Designing a nanobody against a YdhG-like protein

The surface we are looking at is a stretch of beta strands bordered by loops, on a YdhG-like domain-containing protein from Eubacteriales. One loop presents a tryptophan, the strands offer methionine and histidine side chains, and the rim is largely polar. A nanobody covers this patch. Every structure and outcome here is a computed prediction, and none comes from measurement.

The target sequence is: MEKLRGLILDCSPDITEKISWGMATFVLNGNLVHFSSQKRHLGFHPTPSAIKAFADQLGEYSYSKGTVQFPYDKPMPYDPIRKMVLFRVEEQQKK

The starting nanobody is: QVQLQESGGGLEQAGDSLRLSCAASGLLDEDDVMGWFRQAPGKEREFVAYIFILDGSTYYTNSVKGRFTISRDNAKNTVYLQMNSLKPEDTAVYYCARKDLDDDYEDDDEDVYWGQGTQVTVSS

Predicted structure:
Amino acid sequence: MEKLRGLILDCSPDITEKISWGMATFVLNGNLVHFSSQKRHLGFHPTPSAIKAFADQLGEYSYSKGTVQFPYDKPMPYDPIRKMVLFRVEEQQKK
Amino acid sequence: QVQLQESGGGLEQAGDSLRLSCAASGLLDEDDVMGWFRQAPGKEREFVAYIFILDGSTYYTNSVKGRFTISRDNAKNTVYLQMNSLKPEDTAVYYCARKDLDDDYEDDDEDVYWGQGTQVTVSS
Repeated sequence: MEKLRGLILDCSPDITEKISWGMATFVLNGNLVHFSSQKRHLGFHPTPSAIKAFADQLGEYSYSKGTVQFPYDKPMPYDPIRKMVLFRVEEQQKK
Repeated sequence: QVQLQESGGGLEQAGDSLRLSCAASGLLDEDDVMGWFRQAPGKEREFVAYIFILDGSTYYTNSVKGRFTISRDNAKNTVYLQMNSLKPEDTAVYYCARKDLDDDYEDDDEDVYWGQGTQVTVSS
């Protein structure tokens, strides 16, 4: 979790972090992304726009409109996560 | 627009069980998170538990782990909180809440829809 937290905060100096509903919540001009720690997977909630934009790069992971599941028994996909967070940063900066 | 209605609150003794229900008036989205919060007199509202509508994944605050179980019935648009081994410190107004994770509001509370609350009182 500390490596992931550092990766997200490095995407922009304007990102802040809080806990909301027991979830790690990252904020830049509104909610940016959420992470939910589950028993067997990490839930990544980058909003539907990010999942739609990166759907062709999520083929091995289970995902919905707004959620991607990252099993703990597989390597954490830091590069796709970084790309989606950077996409969300750009969206929040334009609003 | 989704409206939330809690029911099932009441007066119980320590060690007893109680089940709360939360009925949603509209269809819940797969990206919705449903949850329970509680507010004891003179205290701020605190998080209790959530459940993801999509896959049923749950999370509990430490003080209720092993005693409370959140569940859902998607066909009825209803979420439940089963409260076992009740303690006097569980006394509070319990609120059902819906969070839209697709929302990007600056204040997290502005993307949350609240029910009216149901009183749970646990005597020692």

Numbering runs sequentially along each chain, without an antibody scheme. At the start, the binder surrounds target Trp21 with Val33, Phe37, Phe47, Tyr50, Ala97, Lys99 and Val112, drawing on its framework and all three binding loops, the CDRs. Each variant is made from the running best and compared with it.

We begin in CDR2 with phenylalanine 52 to leucine, and predicted binding is about the same. The ring rests against target Met23, Ser36 and His45, whereas leucine only grazes Met23, Ser36 and Gln38. Binder Ser57 gains a hydrogen bond to target Gln38, which may offset the looser packing. We keep phenylalanine.

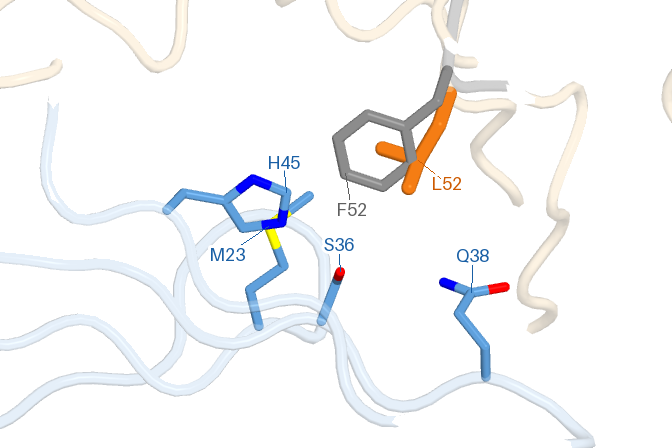
Phenylalanine 52 to leucine, with the old side chain gray, the new one orange, and target Met23, Ser36, Gln38 and His45 blue. The close-ups each come from a single predicted structure, whose polar contacts are dashed; the text goes by what most predictions agree on, which may be fewer bonds.

At the same position, phenylalanine 52 to asparagine is predicted to diminish binding. This variant cannot be placed reliably on the target, so we have no new contacts to read. Since leucine is tolerated, a reasonable inference is that the patch around target Met23 prefers a hydrophobic partner to a small polar amide.

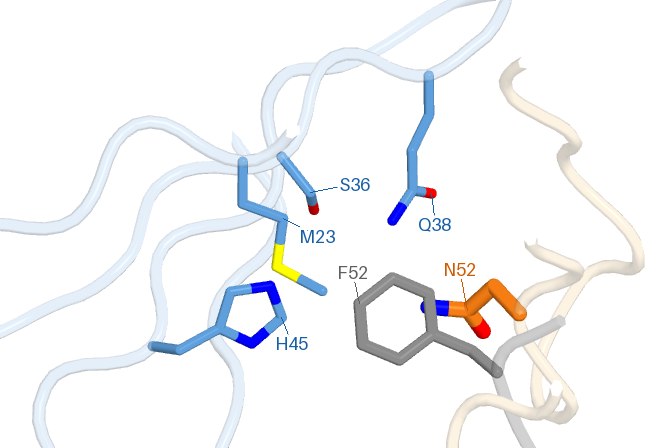
Phenylalanine 52 to asparagine, beside target Met23, Ser36, Gln38 and His45.

In CDR3, valine 112 to threonine is computed to be favorable. Both side chains lie against target Trp21, and binder Glu106 loses its contact with target Gly30, so the contacts do not explain the gain. Threonine keeps the branched shape while adding a hydroxyl, which might suit a partly exposed site. This becomes the running best.

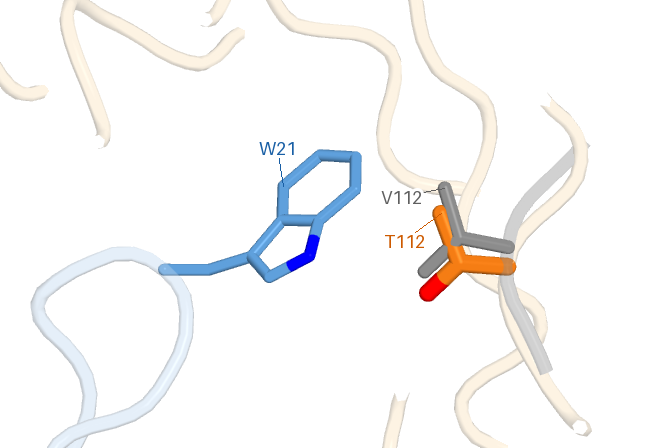
Valine 112 to threonine, next to target Trp21.

Moving to CDR1, aspartate 29 to glutamate leaves predicted binding essentially unchanged. The aspartate only brushes target Lys65, and the longer glutamate finds no lasting partner. The charge is preserved and little contact is at stake. Aspartate stays.

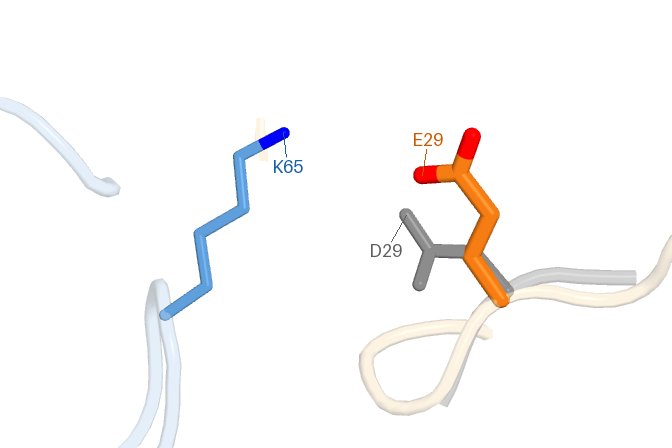
Aspartate 29 to glutamate, near target Lys65.

Nearby, aspartate 31 to glycine is neutral by the score. Aspartate hydrogen-bonds to target Ser64, Thr67 and the backbone of Gly66, and glycine gives all of that up. Meanwhile, binder Glu106 gains a backbone hydrogen bond with target Asn31 and a salt bridge with target Lys95, which may compensate. The mutation is not kept.

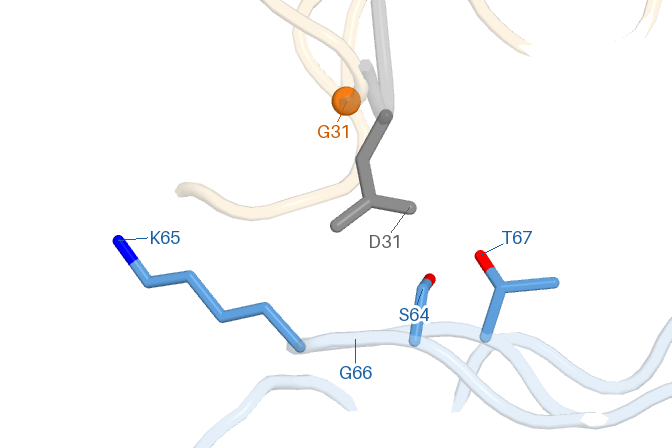
Aspartate 31 to glycine, at the target loop from Ser64 to Thr67.

The next variant combines aspartate 55 to glutamate, tyrosine 105 to phenylalanine and aspartate 111 to serine, and the prediction hardly moves. In CDR2, either acid at 55 only skims target His41 and Gln69 in these models. In CDR3, the backbone at 105 trades its hydrogen bond to target Asn31 for one to Lys95, and position 111 loses its bond to Asn31. These polar links seem replaceable, and the running best stands.

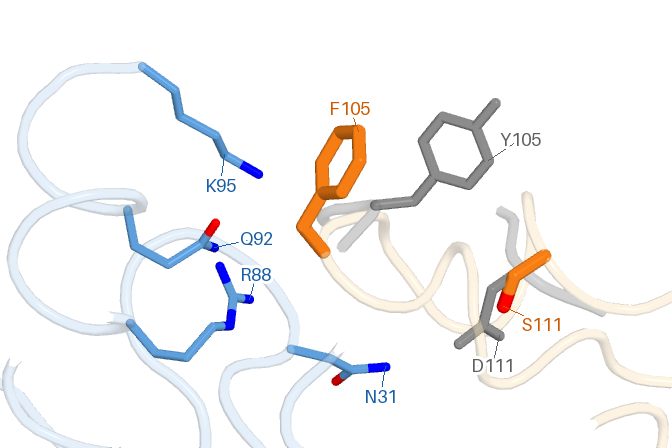
Tyrosine 105 to phenylalanine and aspartate 111 to serine, with target Asn31, Arg88, Gln92 and Lys95.

With tyrosine 59 to valine, in CDR2, the nanobody is predicted to bind more weakly. Tyrosine lies against target Gly22, where the lack of a side chain leaves backbone open to a flat ring. Valine makes only glancing contact with target Ser37 and Gln38. Binder Phe52 also exchanges target Met23 and Ser36 for Thr67, so the cost may include disturbed packing nearby.

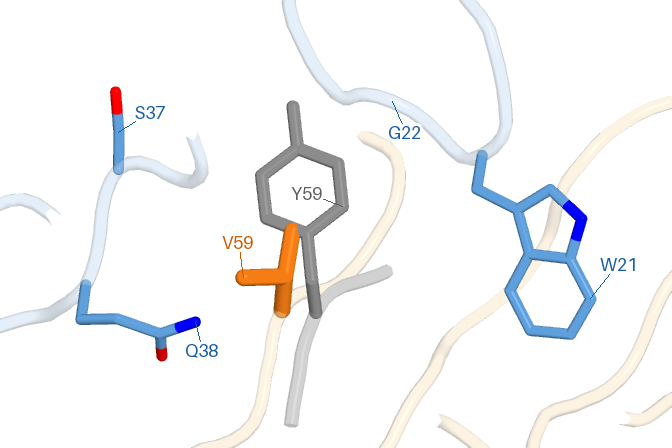
Tyrosine 59 to valine, with target Trp21, Gly22, Ser37 and Gln38.

For glycine 35 to asparagine, in CDR1, the predicted effect is negative. Either residue scarcely reaches target Trp21, but the neighbors change. Binder Val33 and Ala97 lose the tryptophan while Tyr59 gains it, and Tyr50 loses its hydrogen bond to target Gln38. An added side chain plausibly crowds the pocket that holds Trp21.

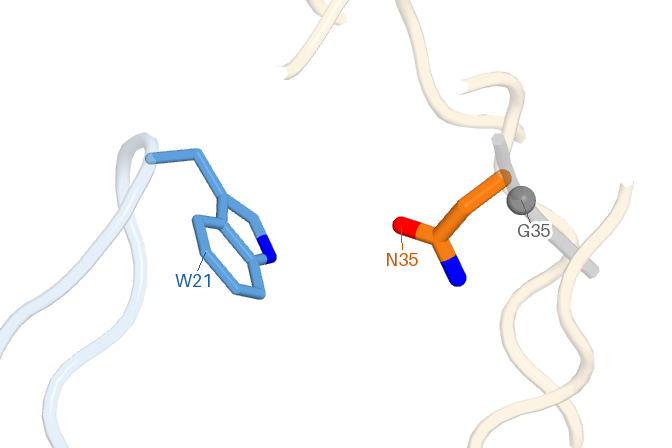
Glycine 35 to asparagine, near target Trp21.

Back in CDR3, aspartate 102 to asparagine is predicted to boost binding. Both residues sit against Pro48 in a target helix, so the contacts offer no explanation. Perhaps removing a charge from this very acidic loop eases repulsion, or lowers the cost of shedding water beside proline. Asn102 joins Thr112 in the running best.

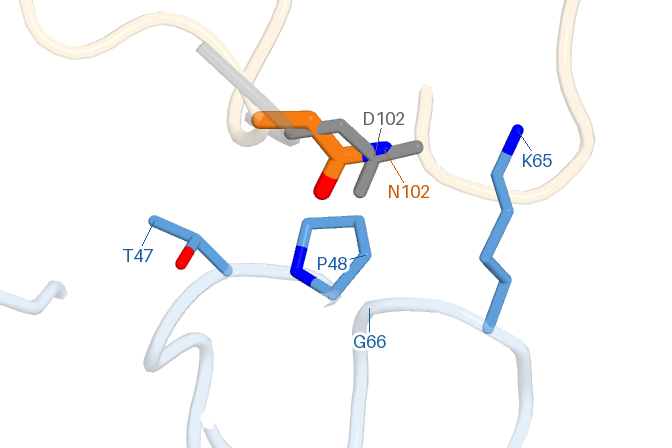
Aspartate 102 to asparagine, with target Thr47, Pro48, Lys65 and Gly66.

Taken alone, tyrosine 105 to phenylalanine comes out level by the score. The backbone hydrogen bond to target Asn31 gives way to faint contact with Gly30 and Asn31. Binder Thr112 slips off target Trp21, while binder Asp104 gains a salt bridge to target Arg88. These changes may cancel, and we keep tyrosine.

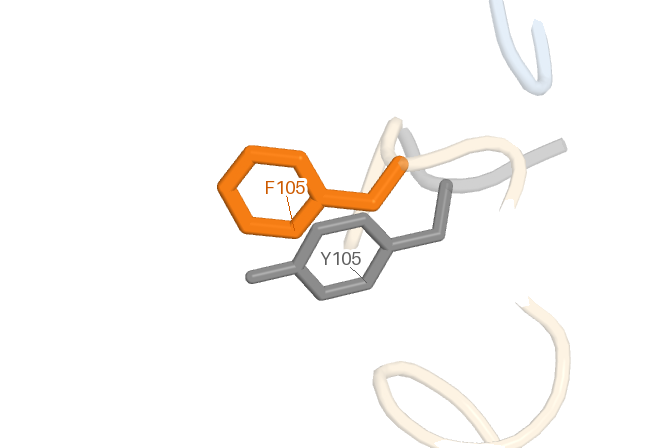
Tyrosine 105 to phenylalanine, with no target residue close enough to draw.

Now consider aspartate 29 to isoleucine, aspartate 31 to tyrosine and threonine 112 to valine together. The variant is far inferior by the score and has no trustworthy bound arrangement. In the running best, Asp29 now forms a salt bridge with target Lys65, Asp31 hydrogen-bonds to that same loop, and Thr112 meets target Trp21. Bulky, uncharged replacements may suit the polar loop poorly, but a favorable mutation is also reversed, so we cannot apportion the blame.

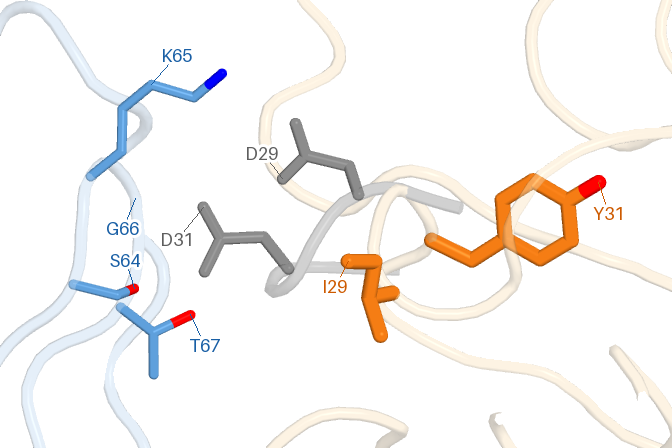
Aspartate 31 to tyrosine and aspartate 29 to isoleucine, laid onto the earlier design's pose beside target Ser64 to Thr67.

Lysine 99 to arginine, in CDR3, makes no appreciable difference to predicted binding. Lysine lies along target Trp21 and His34, while arginine keeps Trp21 and hydrogen-bonds to Ser20. Binder Asp108 gains a bond to target Asn31, but binder Glu30 loses one to the backbone of target Lys65. It looks like an even trade, and the running best is unchanged.

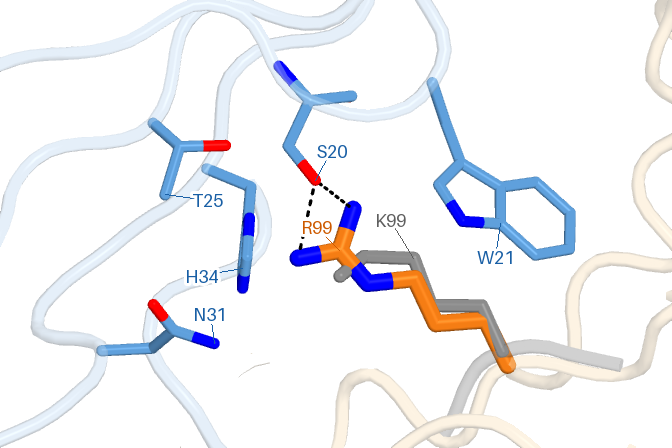
Lysine 99 to arginine, with target Ser20, Trp21, Thr25, Asn31 and His34.

Further along that loop, glutamate 106 to aspartate is computed to be neutral. Both acids make only light contact with target Gly30 and Asn31, although binder Thr112 loses its packing against target Trp21. Side-chain length seems to matter little here, and we do not adopt this variant.

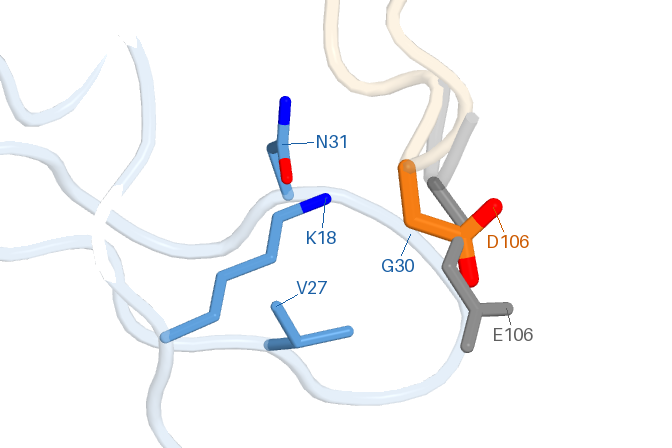
Glutamate 106 to aspartate, with target Lys18, Val27, Gly30 and Asn31.

Combining glycine 35 to histidine, tyrosine 50 to leucine and phenylalanine 52 to proline is predicted to diminish binding greatly, and no dependable complex emerges. Beforehand, Tyr50 touches target Trp21 and Met23 and hydrogen-bonds to Gln38, while Phe52 covers Met23, Ser36 and His45. Losing both rings, crowding position 35 and constraining the backbone with proline could each contribute.

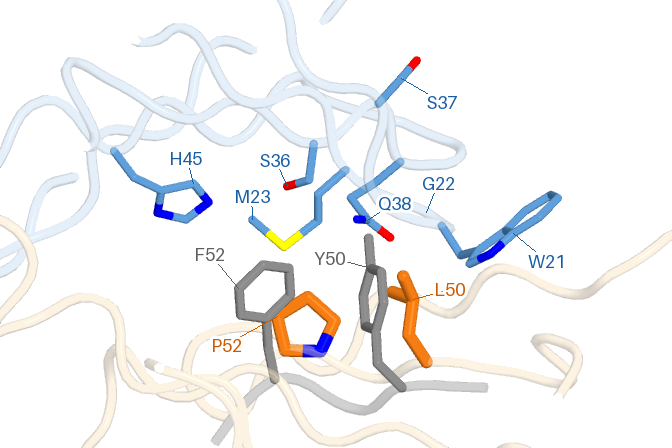
Tyrosine 50 to leucine and phenylalanine 52 to proline, with target residues including Trp21, Met23, Gln38 and His45.

Tyrosine 105 to glycine leaves the prediction about where it was. The hydrogen bond to target Asn31 survives, since it joins backbone to backbone and needs no side chain. The ring appears dispensable, but the running best stays as it is.

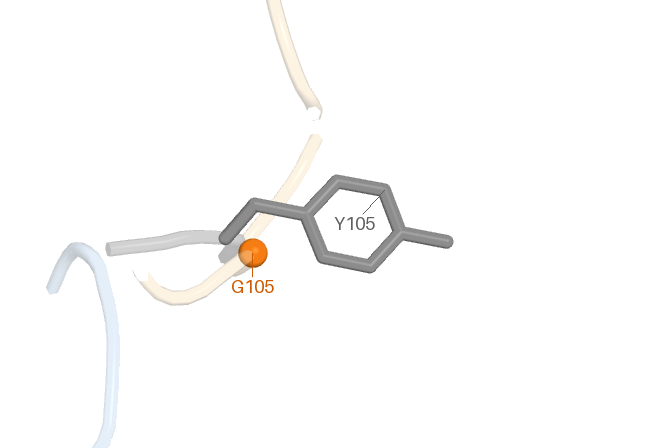
Tyrosine 105 to glycine, with no target residue near enough to show.

With lysine 99 to arginine, tyrosine 105 to serine and glutamate 106 to aspartate together, the nanobody is predicted to bind more tightly. Arg99 retains lysine's contact with target Trp21 and hydrogen-bonds to Thr25, His34 and the backbone of Ser20, as its broad guanidinium group allows. The backbone at 105 switches from target Asn31 to Lys95, and Asp106 remains peripheral. Binder Asp103 gains a bond to target Asn31, while binder Asp108 leaves target Ser20 and settles against Val27 and Gly30.

The mutations at 99 and 106 are each neutral alone, and serine is untested alone, so the gain may reflect a joint rearrangement of CDR3. All three are carried forward.

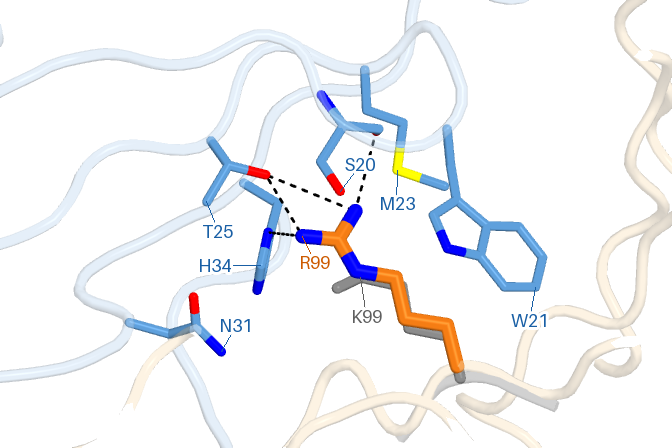
Lysine 99 to arginine in the combined variant, with target Ser20, Trp21, Met23, Thr25, Asn31 and His34.

In CDR2, aspartate 55 to leucine is computed to be unfavorable. Aspartate here hydrogen-bonds to target Gln69, which leucine can only brush. Binder Leu54 also loses target Ser64 and Thr67, and binder Asp103 loses target Asn31. Given that glutamate is tolerated in an earlier combination, this edge probably prefers a polar or acidic group.

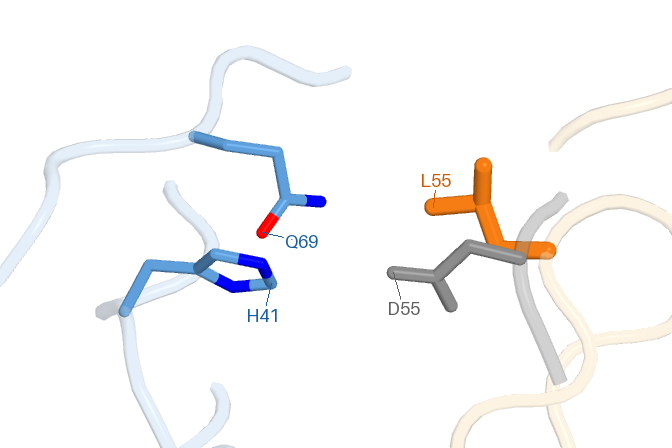
Aspartate 55 to leucine, beside target His41 and Gln69.

Serine 105 to methionine has a negative predicted effect. The backbone bond to target Lys95 disappears, leaving slight contact with Gly30 and Asn31. Binder Arg99 and Asp108 rearrange their hydrogen bonds, and binder Asp29 loses its salt bridge to target Lys65. Because tyrosine, phenylalanine and glycine are interchangeable earlier, size alone is an unlikely cause, and the rearranged loop may be more selective.

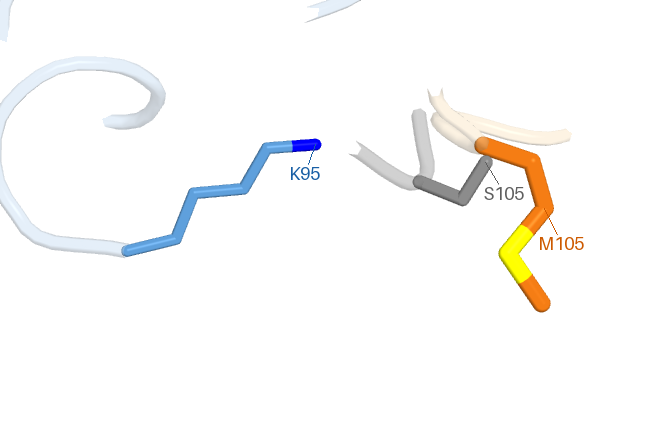
Serine 105 to methionine, near target Lys95.

Valine 33 to leucine, in CDR1, is inferior by the score. Both residues contact target Trp21 and Met23, but binder Phe52 now abandons target Met23, Ser36 and Gln38 for Thr67. The larger side chain may displace that ring, and new polar contacts, including a salt bridge from binder Asp104 to target Arg88, apparently do not make up for it.

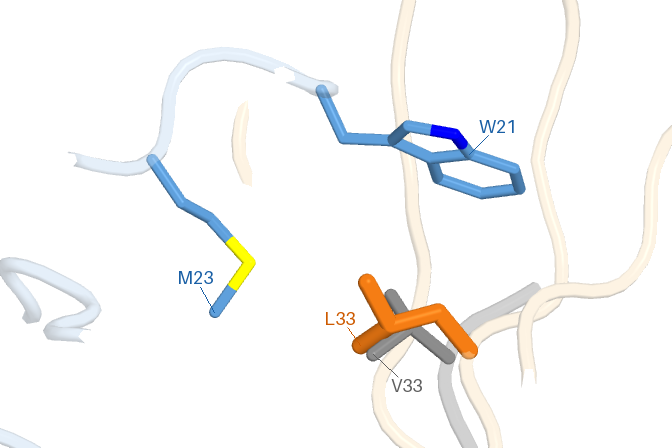
Valine 33 to leucine, against target Trp21 and Met23.

The best design overall therefore carries Arg99, Asn102, Ser105, Asp106 and Thr112, all in CDR3. It is far superior to the start by the score, and its interface is modelled with confidence.

Its sequence is: QVQLQESGGGLEQAGDSLRLSCAASGLLDEDDVMGWFRQAPGKEREFVAYIFILDGSTYYTNSVKGRFTISRDNAKNTVYLQMNSLKPEDTAVYYCARRDLNDDSDDDDEDTYWGQGTQVTVSS

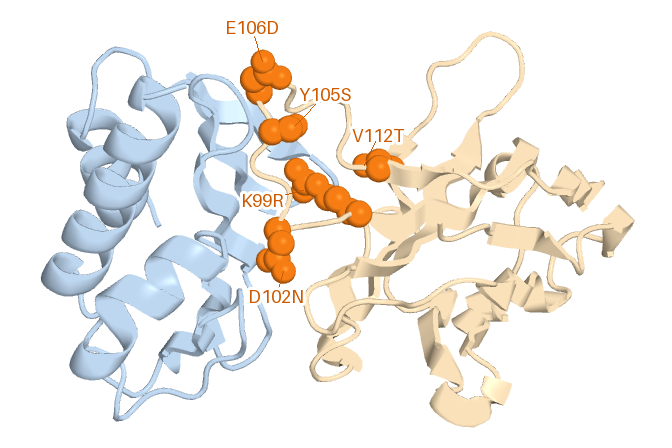
The final complex, with the target pale blue, the binder pale orange and the side chains that differ from the start as orange spheres.

So what does this target want? The predictions favor a snug pocket for target Trp21, lined by binder Val33, Phe37, Phe47, Tyr50 and Ala97, with glycine at 35 and threonine at 112. Over target Met23 and the neighboring strands, they favor hydrophobic side chains such as binder Phe52 and Leu101, with tyrosine preferred to valine nearby at 59.

Around that core, they favor polar binder residues: neutral asparagine at 102 against target Pro48, a hydrogen-bonding acid at 55 near target Gln69, and Arg99, Ser105 and Asp106 as a set. Acids in CDR1 complement the target loop around Lys65, although Asp31 alone is dispensable. The changes to avoid, by these predictions, are extra bulk at 33 or 35, a small polar residue at 52, leucine at 55, methionine at 105 in the final loop, and wholesale replacement of the CDR1 acids or the CDR2 rings.